# Minibinder substitutions against Bacillus DNA polymerase I

The target is DNA polymerase I from Bacillus, possibly a single domain of it.

Target sequence: MKMAVYIQQELRWLAIVTQEPVLIEAFKKGLDVHSQITCQIKGFTYNLFEDIRNYKRETLKETQHHIQQLINKWSDTPECLYILKIYNMKELNSTTIPSLANAFESLRKEMKSIVFGKGIAELKSHSKQGNLSV

Starting binder sequence: STELLERILRRLERAKKKFVPRAKRILARIKASGDPERYERAKEYFNEIHLMFLRFGAYLRELIKRARQ

The predicted pose of the binder on its target:
């Protein structure tokens, strides 16, 4: 089953039918909508969340270089200090960035899993409520 | 903060309130035209859309519930 692809198409539908500016802008800019919603709920900054969640881990050299770039970009920002406080971390470094990336992916996956778990099962049980007729 | 999710839910419910009576009016017109195959196909099409409204309504309510915990 390609449930992840199915959810992405349905989130486009949700943006269209609600005309919600946050969702529409996310799709126009090619943002990850699950991450955008997660950030809105948690009060996290989207670009920081995605930069950390997607840090490069293809080669050791690229990983070390990219981690240093993330440290330089974010370390003294209010956005980062907020996240460090929440996760009880002193600083961004080669240990905390991978740890935050794992935590951020877990948050994003939790938001996605709600649709696959309860929502689908509940919609099947409510099929009688969805019957339109005249 | 749950403000975004609550706004999306309100917008979804508003769109459903507009969709349902419009879909019923279209189905009634098709039924009156005396084409039962077209009526059943249109009913299936609109029912799938109605189920999408219900599914996302449940999804958003669950997200709001979890965010409040």

All structures and binding effects here are computed predictions, not measurements.

## 1. Positions 8 and 50

Changing binder isoleucine 8 to leucine and histidine 50 to tyrosine strengthens the modelled interaction. In the first helix, Leu8 keeps target Glu20 and Leu23 and trades Leu14 for Thr18. In the second, Tyr50 still lies against target Gly130 and Leu132, without histidine's backbone hydrogen bond. A better fit at either site could be responsible. This design becomes the parent, the running best on which further substitutions are made.

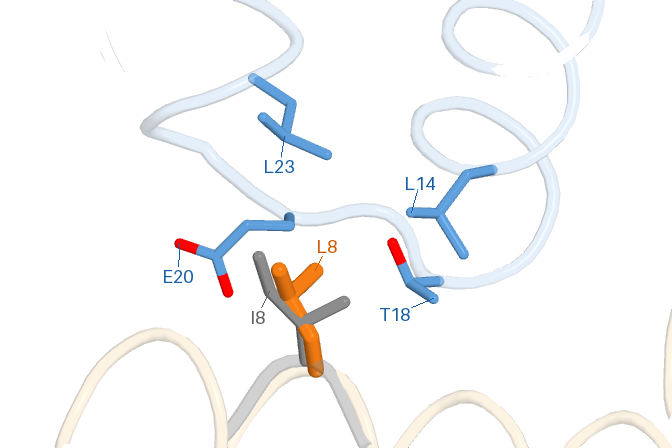
Isoleucine 8 to leucine (old side chain gray, new orange), with target Leu14, Thr18, Glu20 and Leu23 in blue. Dashes in these pictures mark polar contacts in a single prediction; some don't hold up in repeat predictions, and the text doesn't count them.

## 2. Positions 5 and 45

With binder leucine 5 changed to tyrosine and tyrosine 45 to leucine, the modelled interaction gets much weaker. The binder can no longer be placed reliably. In the parent, Leu5 rests on target Ile41 while binder Tyr45 has no consistent partner, so crowding at position 5 is one possible cause.

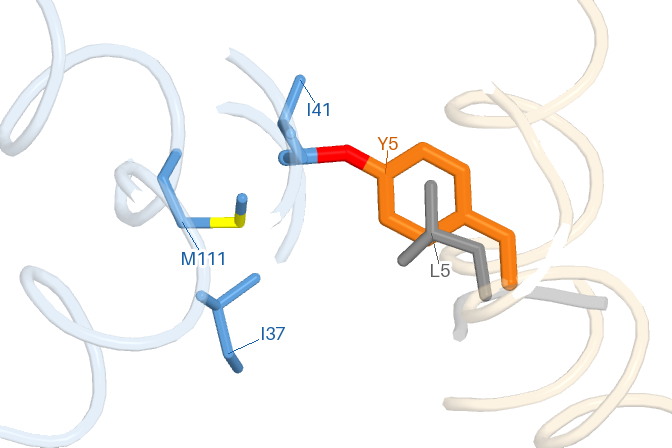
Leucine 5 to tyrosine, near target Ile37, Ile41 and Met111.

## 3. Positions 39, 43 and 62

This trial changes binder tyrosine 39 to leucine, lysine 43 to arginine and glutamate 62 to arginine, and the modelled interaction weakens. Leu39 has no hydroxyl to hydrogen-bond with the backbone of target Val134. Arg43 gives up target Leu132 and Ser133, and Arg62 only grazes target Ile114 and Gly119. Any of these losses could contribute.

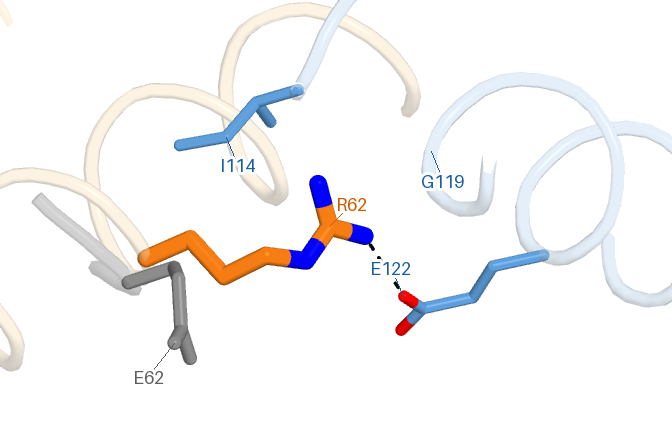
Glutamate 62 to arginine, beside target Ile114, Gly119 and Glu122.

## 4. Positions 20 and 47

Changing binder valine 20 to glutamate and asparagine 47 to aspartate gives a weaker modelled interaction. Glu20 scarcely reaches target Leu132, a nonpolar side chain that probably suits valine better. Asp47 retains the hydrogen bond to that residue's backbone, but binder Lys31 and Tyr39 lose contacts with target Val134.

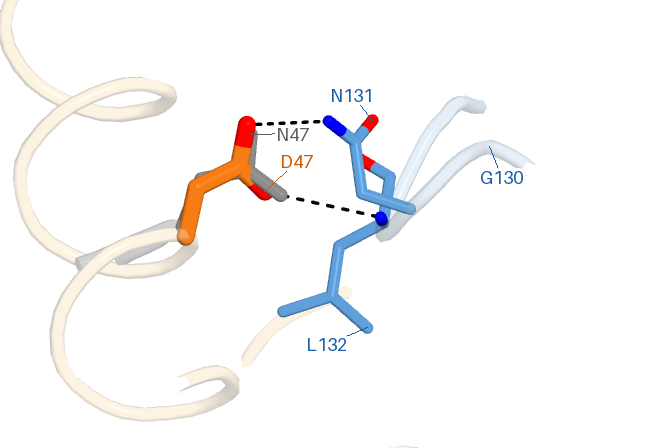
Asparagine 47 to aspartate, with target Gly130, Asn131 and Leu132.

## 5. Positions 46 and 55

When binder phenylalanine 46 goes to arginine and arginine 55 to glutamine, the modelled interaction gets weaker. Neutral Gln55 cannot keep the salt bridge to target Glu10. Arg46 gains a backbone hydrogen bond at target Val134, but binder Phe19, Val20 and Lys24 come away from target Leu132. The gain apparently does not cover the losses.

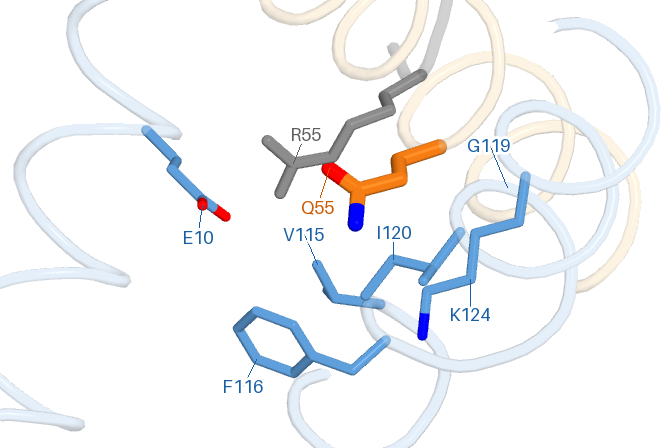
Arginine 55 to glutamine, among target residues including Glu10, Gly119 and Ile120.

## 6. Positions 4 and 43

Binder leucine 4 to isoleucine, together with lysine 43 to alanine, weakens the modelled interaction. Ile4 keeps target Val22 and Gln40 but loses Glu20, and Ala43 appears too short to reach target Leu132 and Ser133. Packing thins at both sites.

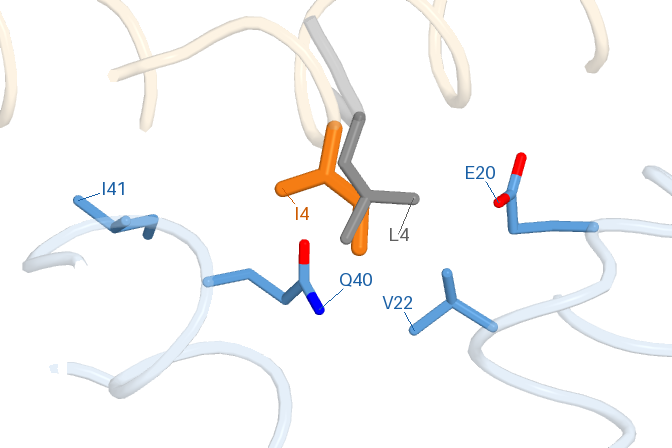
Leucine 4 to isoleucine, with target Glu20, Val22, Gln40 and Ile41.

## 7. Positions 52 and 56

Binder methionine 52 changes to arginine and phenylalanine 56 to methionine, and the modelled interaction gets stronger. Arg52 adds a salt bridge to target Glu10 while staying against Trp13. Flexible Met56 leaves target Trp13 but keeps Glu10 and Leu14, and binder Leu60 now reaches Leu14 too. Both charge pairing and repacking may help, and the two substitutions enter the parent.

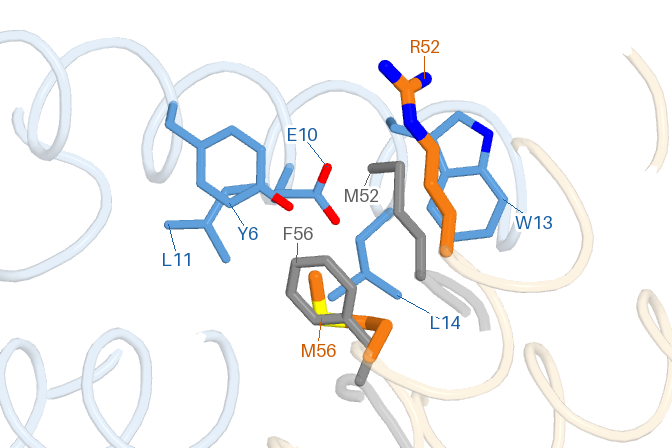
Methionine 52 to arginine and phenylalanine 56 to methionine, around target Glu10, Trp13 and Leu14.

## 8. Positions 12 and 24

Changing binder leucine 12 to lysine and lysine 24 to asparagine leaves the modelled interaction weaker. Position 12 moves from target Trp13 to Leu14, bringing a charge near nonpolar surface. The shorter Asn24 loses target Val134, as does binder Leu27. Poorer hydrophobic packing is plausible at both sites.

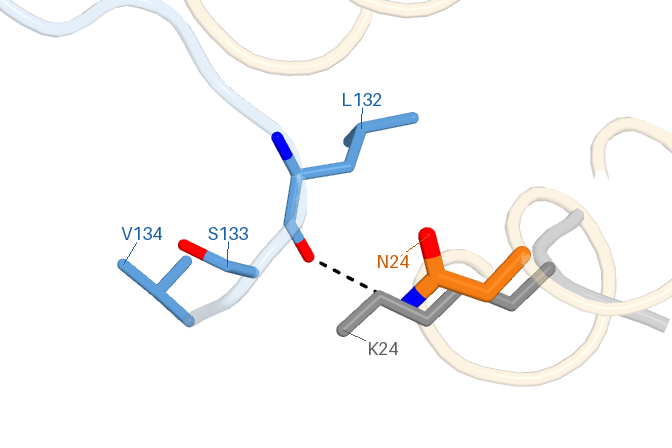
Lysine 24 to asparagine, beside target Leu132, Ser133 and Val134.

## 9. Positions 5 and 24

Binder leucine 5 to asparagine and lysine 24 to arginine make the modelled interaction far weaker. No dependable bound arrangement emerges, so the new contacts are unknown. Trial 2 also replaces Leu5, suggesting that its hydrophobic contact with target Ile41 matters, although neither trial isolates it.

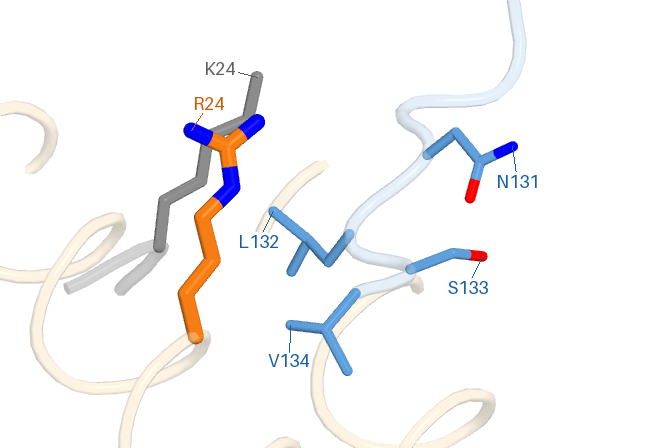
Lysine 24 to arginine, alongside target Asn131 through Val134.

## 10. Positions 12 and 56

With binder leucine 12 changed to phenylalanine and methionine 56 to leucine, the modelled interaction weakens sharply. Phe12 shifts from target Trp13 to Leu14, while Leu56 leaves target Glu10 and Leu14 for Trp13. Both side chains remain hydrophobic, so shape seems to matter on this target helix.

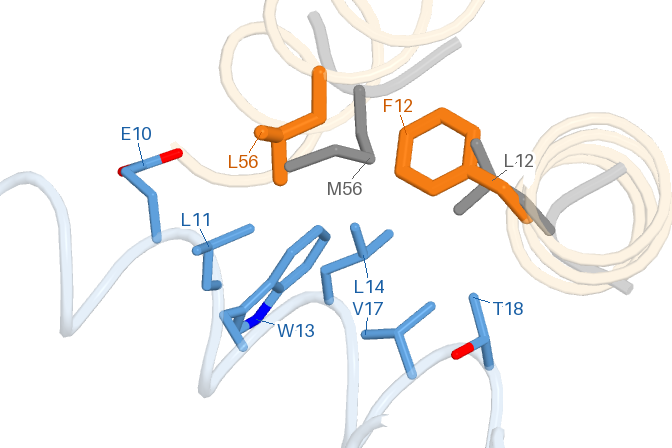
Leucine 12 to phenylalanine and methionine 56 to leucine, near target Glu10, Trp13 and Leu14.

## 11. Positions 31, 53 and 54

Binder lysine 31 goes to asparagine, phenylalanine 53 to histidine and leucine 54 to methionine, giving a much weaker modelled interaction. Asn31 loses both hydrogen bonding and packing with target Val134. The smaller, more polar His53 keeps target Trp13 but not Val17, and Met54 moves from target Gln129 to His126. Their separate effects are unresolved.

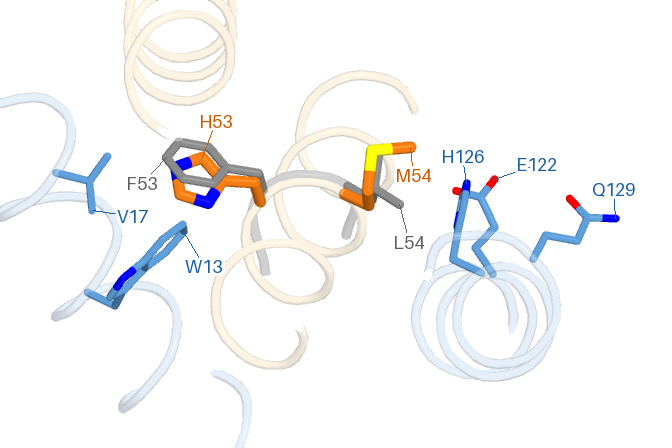
Phenylalanine 53 to histidine and leucine 54 to methionine, with target Trp13, Val17, His126 and Gln129.

## 12. Positions 43, 46 and 47

Changing binder lysine 43 to valine, phenylalanine 46 to valine and asparagine 47 to phenylalanine greatly weakens the modelled interaction. Val43 loses target Leu132 and Ser133, and position 46 stays marginal. Phe47, whose ring cannot keep the hydrogen bond to target Leu132, lies against Ser127 instead. The exposed backbone of the target's terminal loop probably needs polar partners.

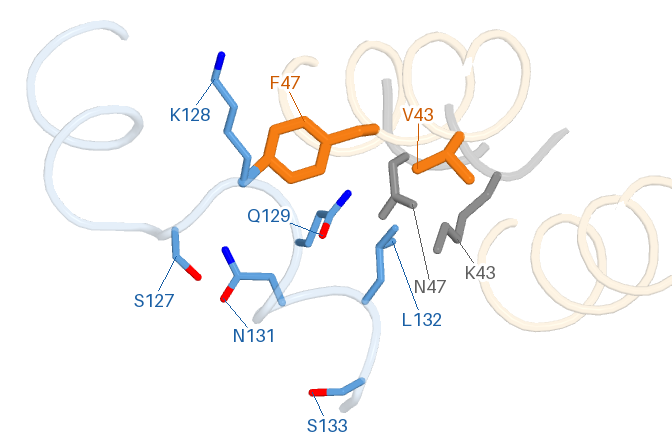
Lysine 43 to valine and asparagine 47 to phenylalanine, near target Ser127, Asn131, Leu132 and Ser133.

## 13. Positions 39 and 52

When binder tyrosine 39 goes to phenylalanine and arginine 52 to methionine, the modelled interaction gets much weaker. Both still touch the target, but Phe39 lacks the hydrogen bond to target Val134 and Met52 lacks the salt bridge to target Glu10. Binder Lys31 also releases Val134. Together, these polar losses may explain the drop.

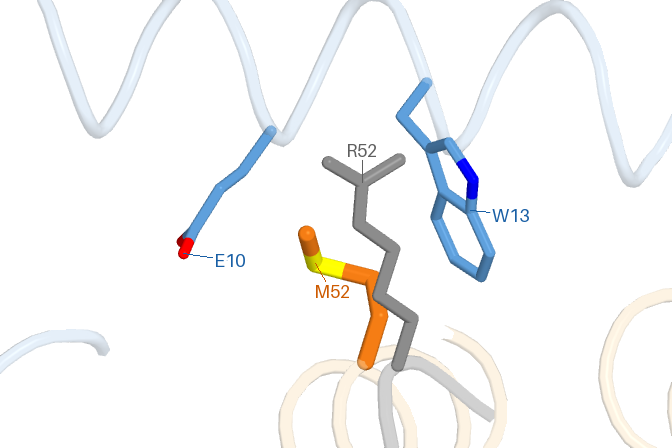
Arginine 52 to methionine, with target Glu10 and Trp13.

## 14. Positions 19, 53 and 60

Binder phenylalanine 19 to tyrosine, phenylalanine 53 to tyrosine and leucine 60 to threonine leave the modelled interaction about the same. Tyr53 preserves contact with target Trp13 and Val17, while Tyr19 loosens from target Leu132. Thr60 loses target Leu14, but binder Leu12 picks it up, perhaps compensating. The parent is retained.

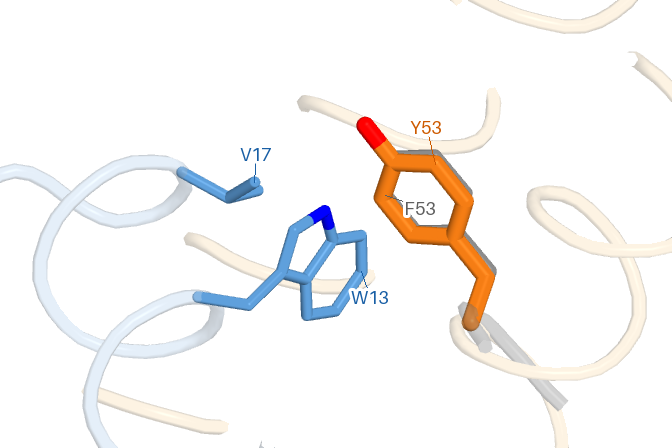
Phenylalanine 53 to tyrosine, beside target Trp13 and Val17.

## 15. Positions 24 and 50

With binder lysine 24 changed to glutamine and tyrosine 50 to histidine, the modelled interaction holds roughly steady. Gln24 and His50 hydrogen-bond to the target backbone at Ser133 and Gly130 respectively, while binder Lys31 and Tyr39 lose their bonds to target Val134. The exchange appears even, and neither substitution is kept.

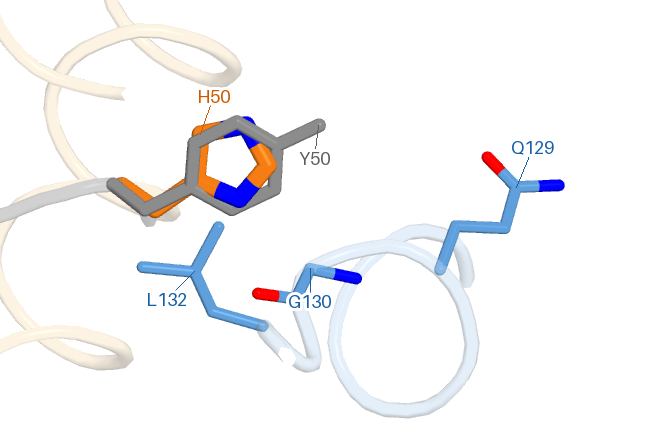
Tyrosine 50 to histidine, with target Gln129, Gly130 and Leu132.

## 16. Positions 1 and 50

Changing binder serine 1 to arginine and tyrosine 50 to glutamate weakens the modelled interaction. Position 1 loses its backbone-to-backbone hydrogen bond with target Ile41. Glu50 adds hydrogen bonds to target Ser133 and Val134, but binder Phe19, Lys24 and Lys31 lose contacts on that loop. The new bonds may come at the expense of existing ones.

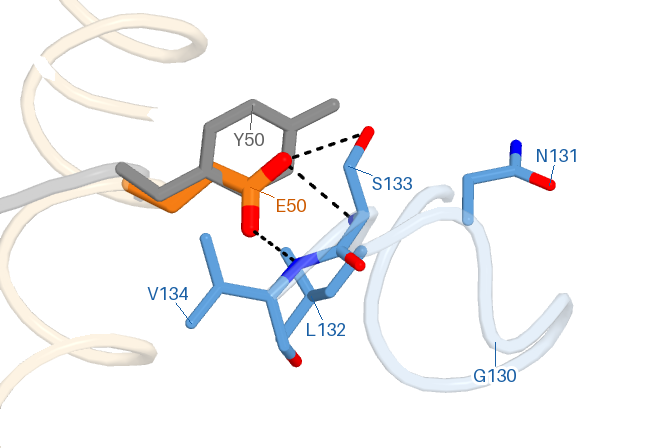
Tyrosine 50 to glutamate, alongside target Gly130 through Val134.

## 17. Positions 4, 47 and 67

Binder leucine 4 goes to phenylalanine, asparagine 47 to aspartate and alanine 67 to tyrosine, and the modelled interaction strengthens. Phe4 adds target Leu23 to its contacts. Tyr67 spans target Ile41, Met111 and Ile114, where alanine only brushes Ile41. Asp47 keeps the backbone hydrogen bond to target Leu132.

The added hydrophobic coverage plausibly outweighs the loss of the binder's Arg52 salt bridge and Tyr39 hydrogen bond, though no substitution is tested alone. All three enter the parent.

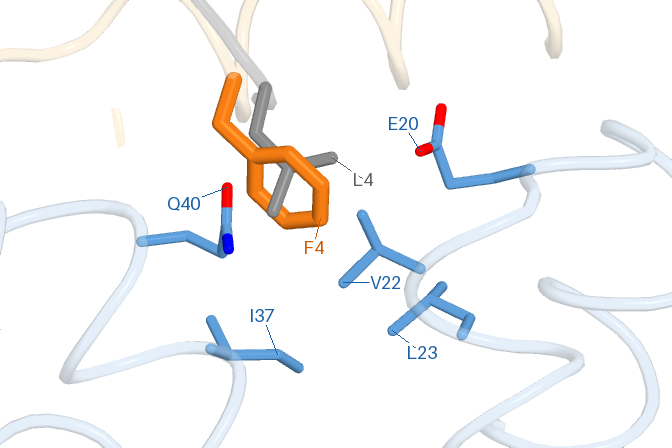
Leucine 4 to phenylalanine, among target Glu20, Val22, Leu23, Ile37 and Gln40.

## 18. Positions 31, 51 and 60

After binder lysine 31 changes to glutamine, leucine 51 to phenylalanine and leucine 60 to methionine, the modelled interaction is essentially unchanged. Gln31 loses the hydrogen bond to target Val134, Phe51 stays on target His126, and Met60 sits more firmly against target Leu14. Gain and loss may cancel, and the parent stands.

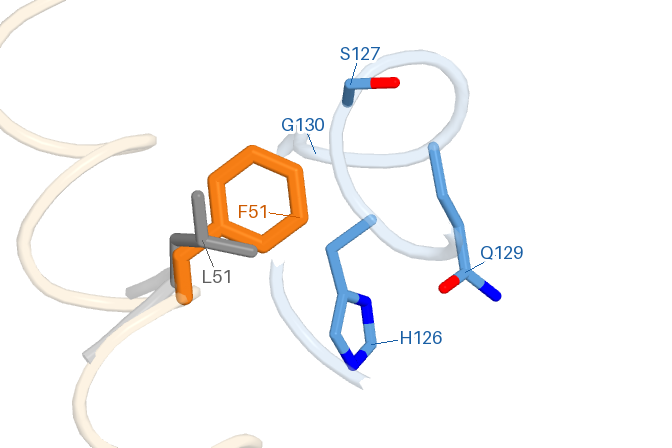
Leucine 51 to phenylalanine, with target His126, Ser127, Gln129 and Gly130.

## 19. Positions 8 and 60

Binder leucine 8 to isoleucine and leucine 60 to tyrosine yield a weaker modelled interaction. Both new side chains meet target Leu14, while binder Leu54, Ala58 and Glu62 lose target His126, Glu122 and Lys118 respectively. Extra bulk near Leu14 may tilt the binder's second helix away from those partners. Neither substitution is kept.

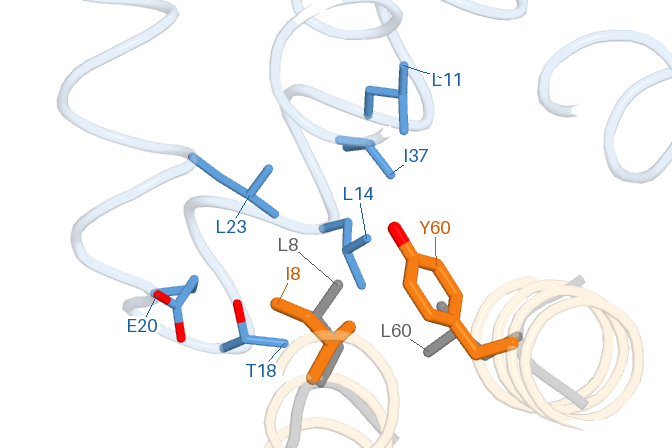
Leucine 8 to isoleucine and leucine 60 to tyrosine, around target Leu14, Glu20 and Leu23.

## What the target wants from a binder

The best design comes from trial 17 and also carries the substitutions of trials 1 and 7. Its modelled interaction is much stronger than the starting design's, and its interface is predicted with confidence.

Final binder sequence: STEFLERLLRRLERAKKKFVPRAKRILARIKASGDPERYERAKEYFDEIYLRFLRMGAYLRELIKRYRQ

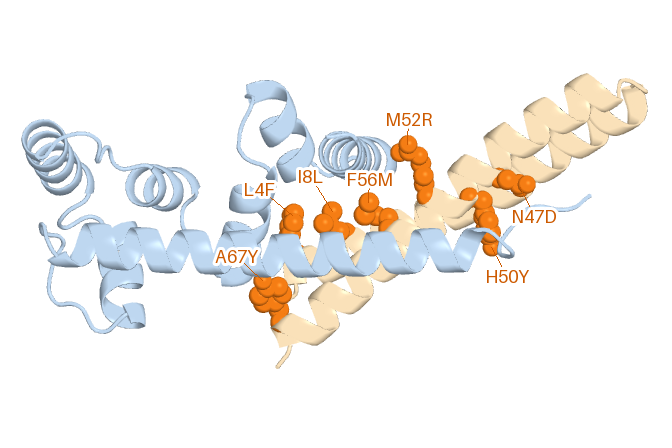
The final complex, with the target pale blue, the binder pale orange and side chains that differ from the start as orange spheres.

The predictions favor well-fitted hydrophobic side chains against the target's helices. Binder Phe4 and Leu8 cover target Leu23, and binder Leu5, Leu63 and Tyr67 cover the patch of target Ile41, Met111 and Ile114. Binder Leu12, Met56 and an aromatic ring at 53, phenylalanine or perhaps tyrosine, suit target Trp13, Leu14 and Val17.

Around this core, they favor arginines near acidic groups: binder Arg7 and Arg11 at target Glu20, and binder Arg55 at target Glu10. Binder Arg52 stays on target Trp13, though its salt bridge does not persist. The target's terminal loop suits a mixture of packing from binder Phe19, Leu27 and Tyr50 and hydrogen bonds to its backbone from binder Lys31, Lys43 and Asp47.

The predictions argue against replacing binder Leu5, putting charge or an aromatic ring at 12, crowding position 60, removing the charge at 55, or making 43 and 47 nonpolar. Because every trial combines substitutions, these preferences at single positions remain inferences.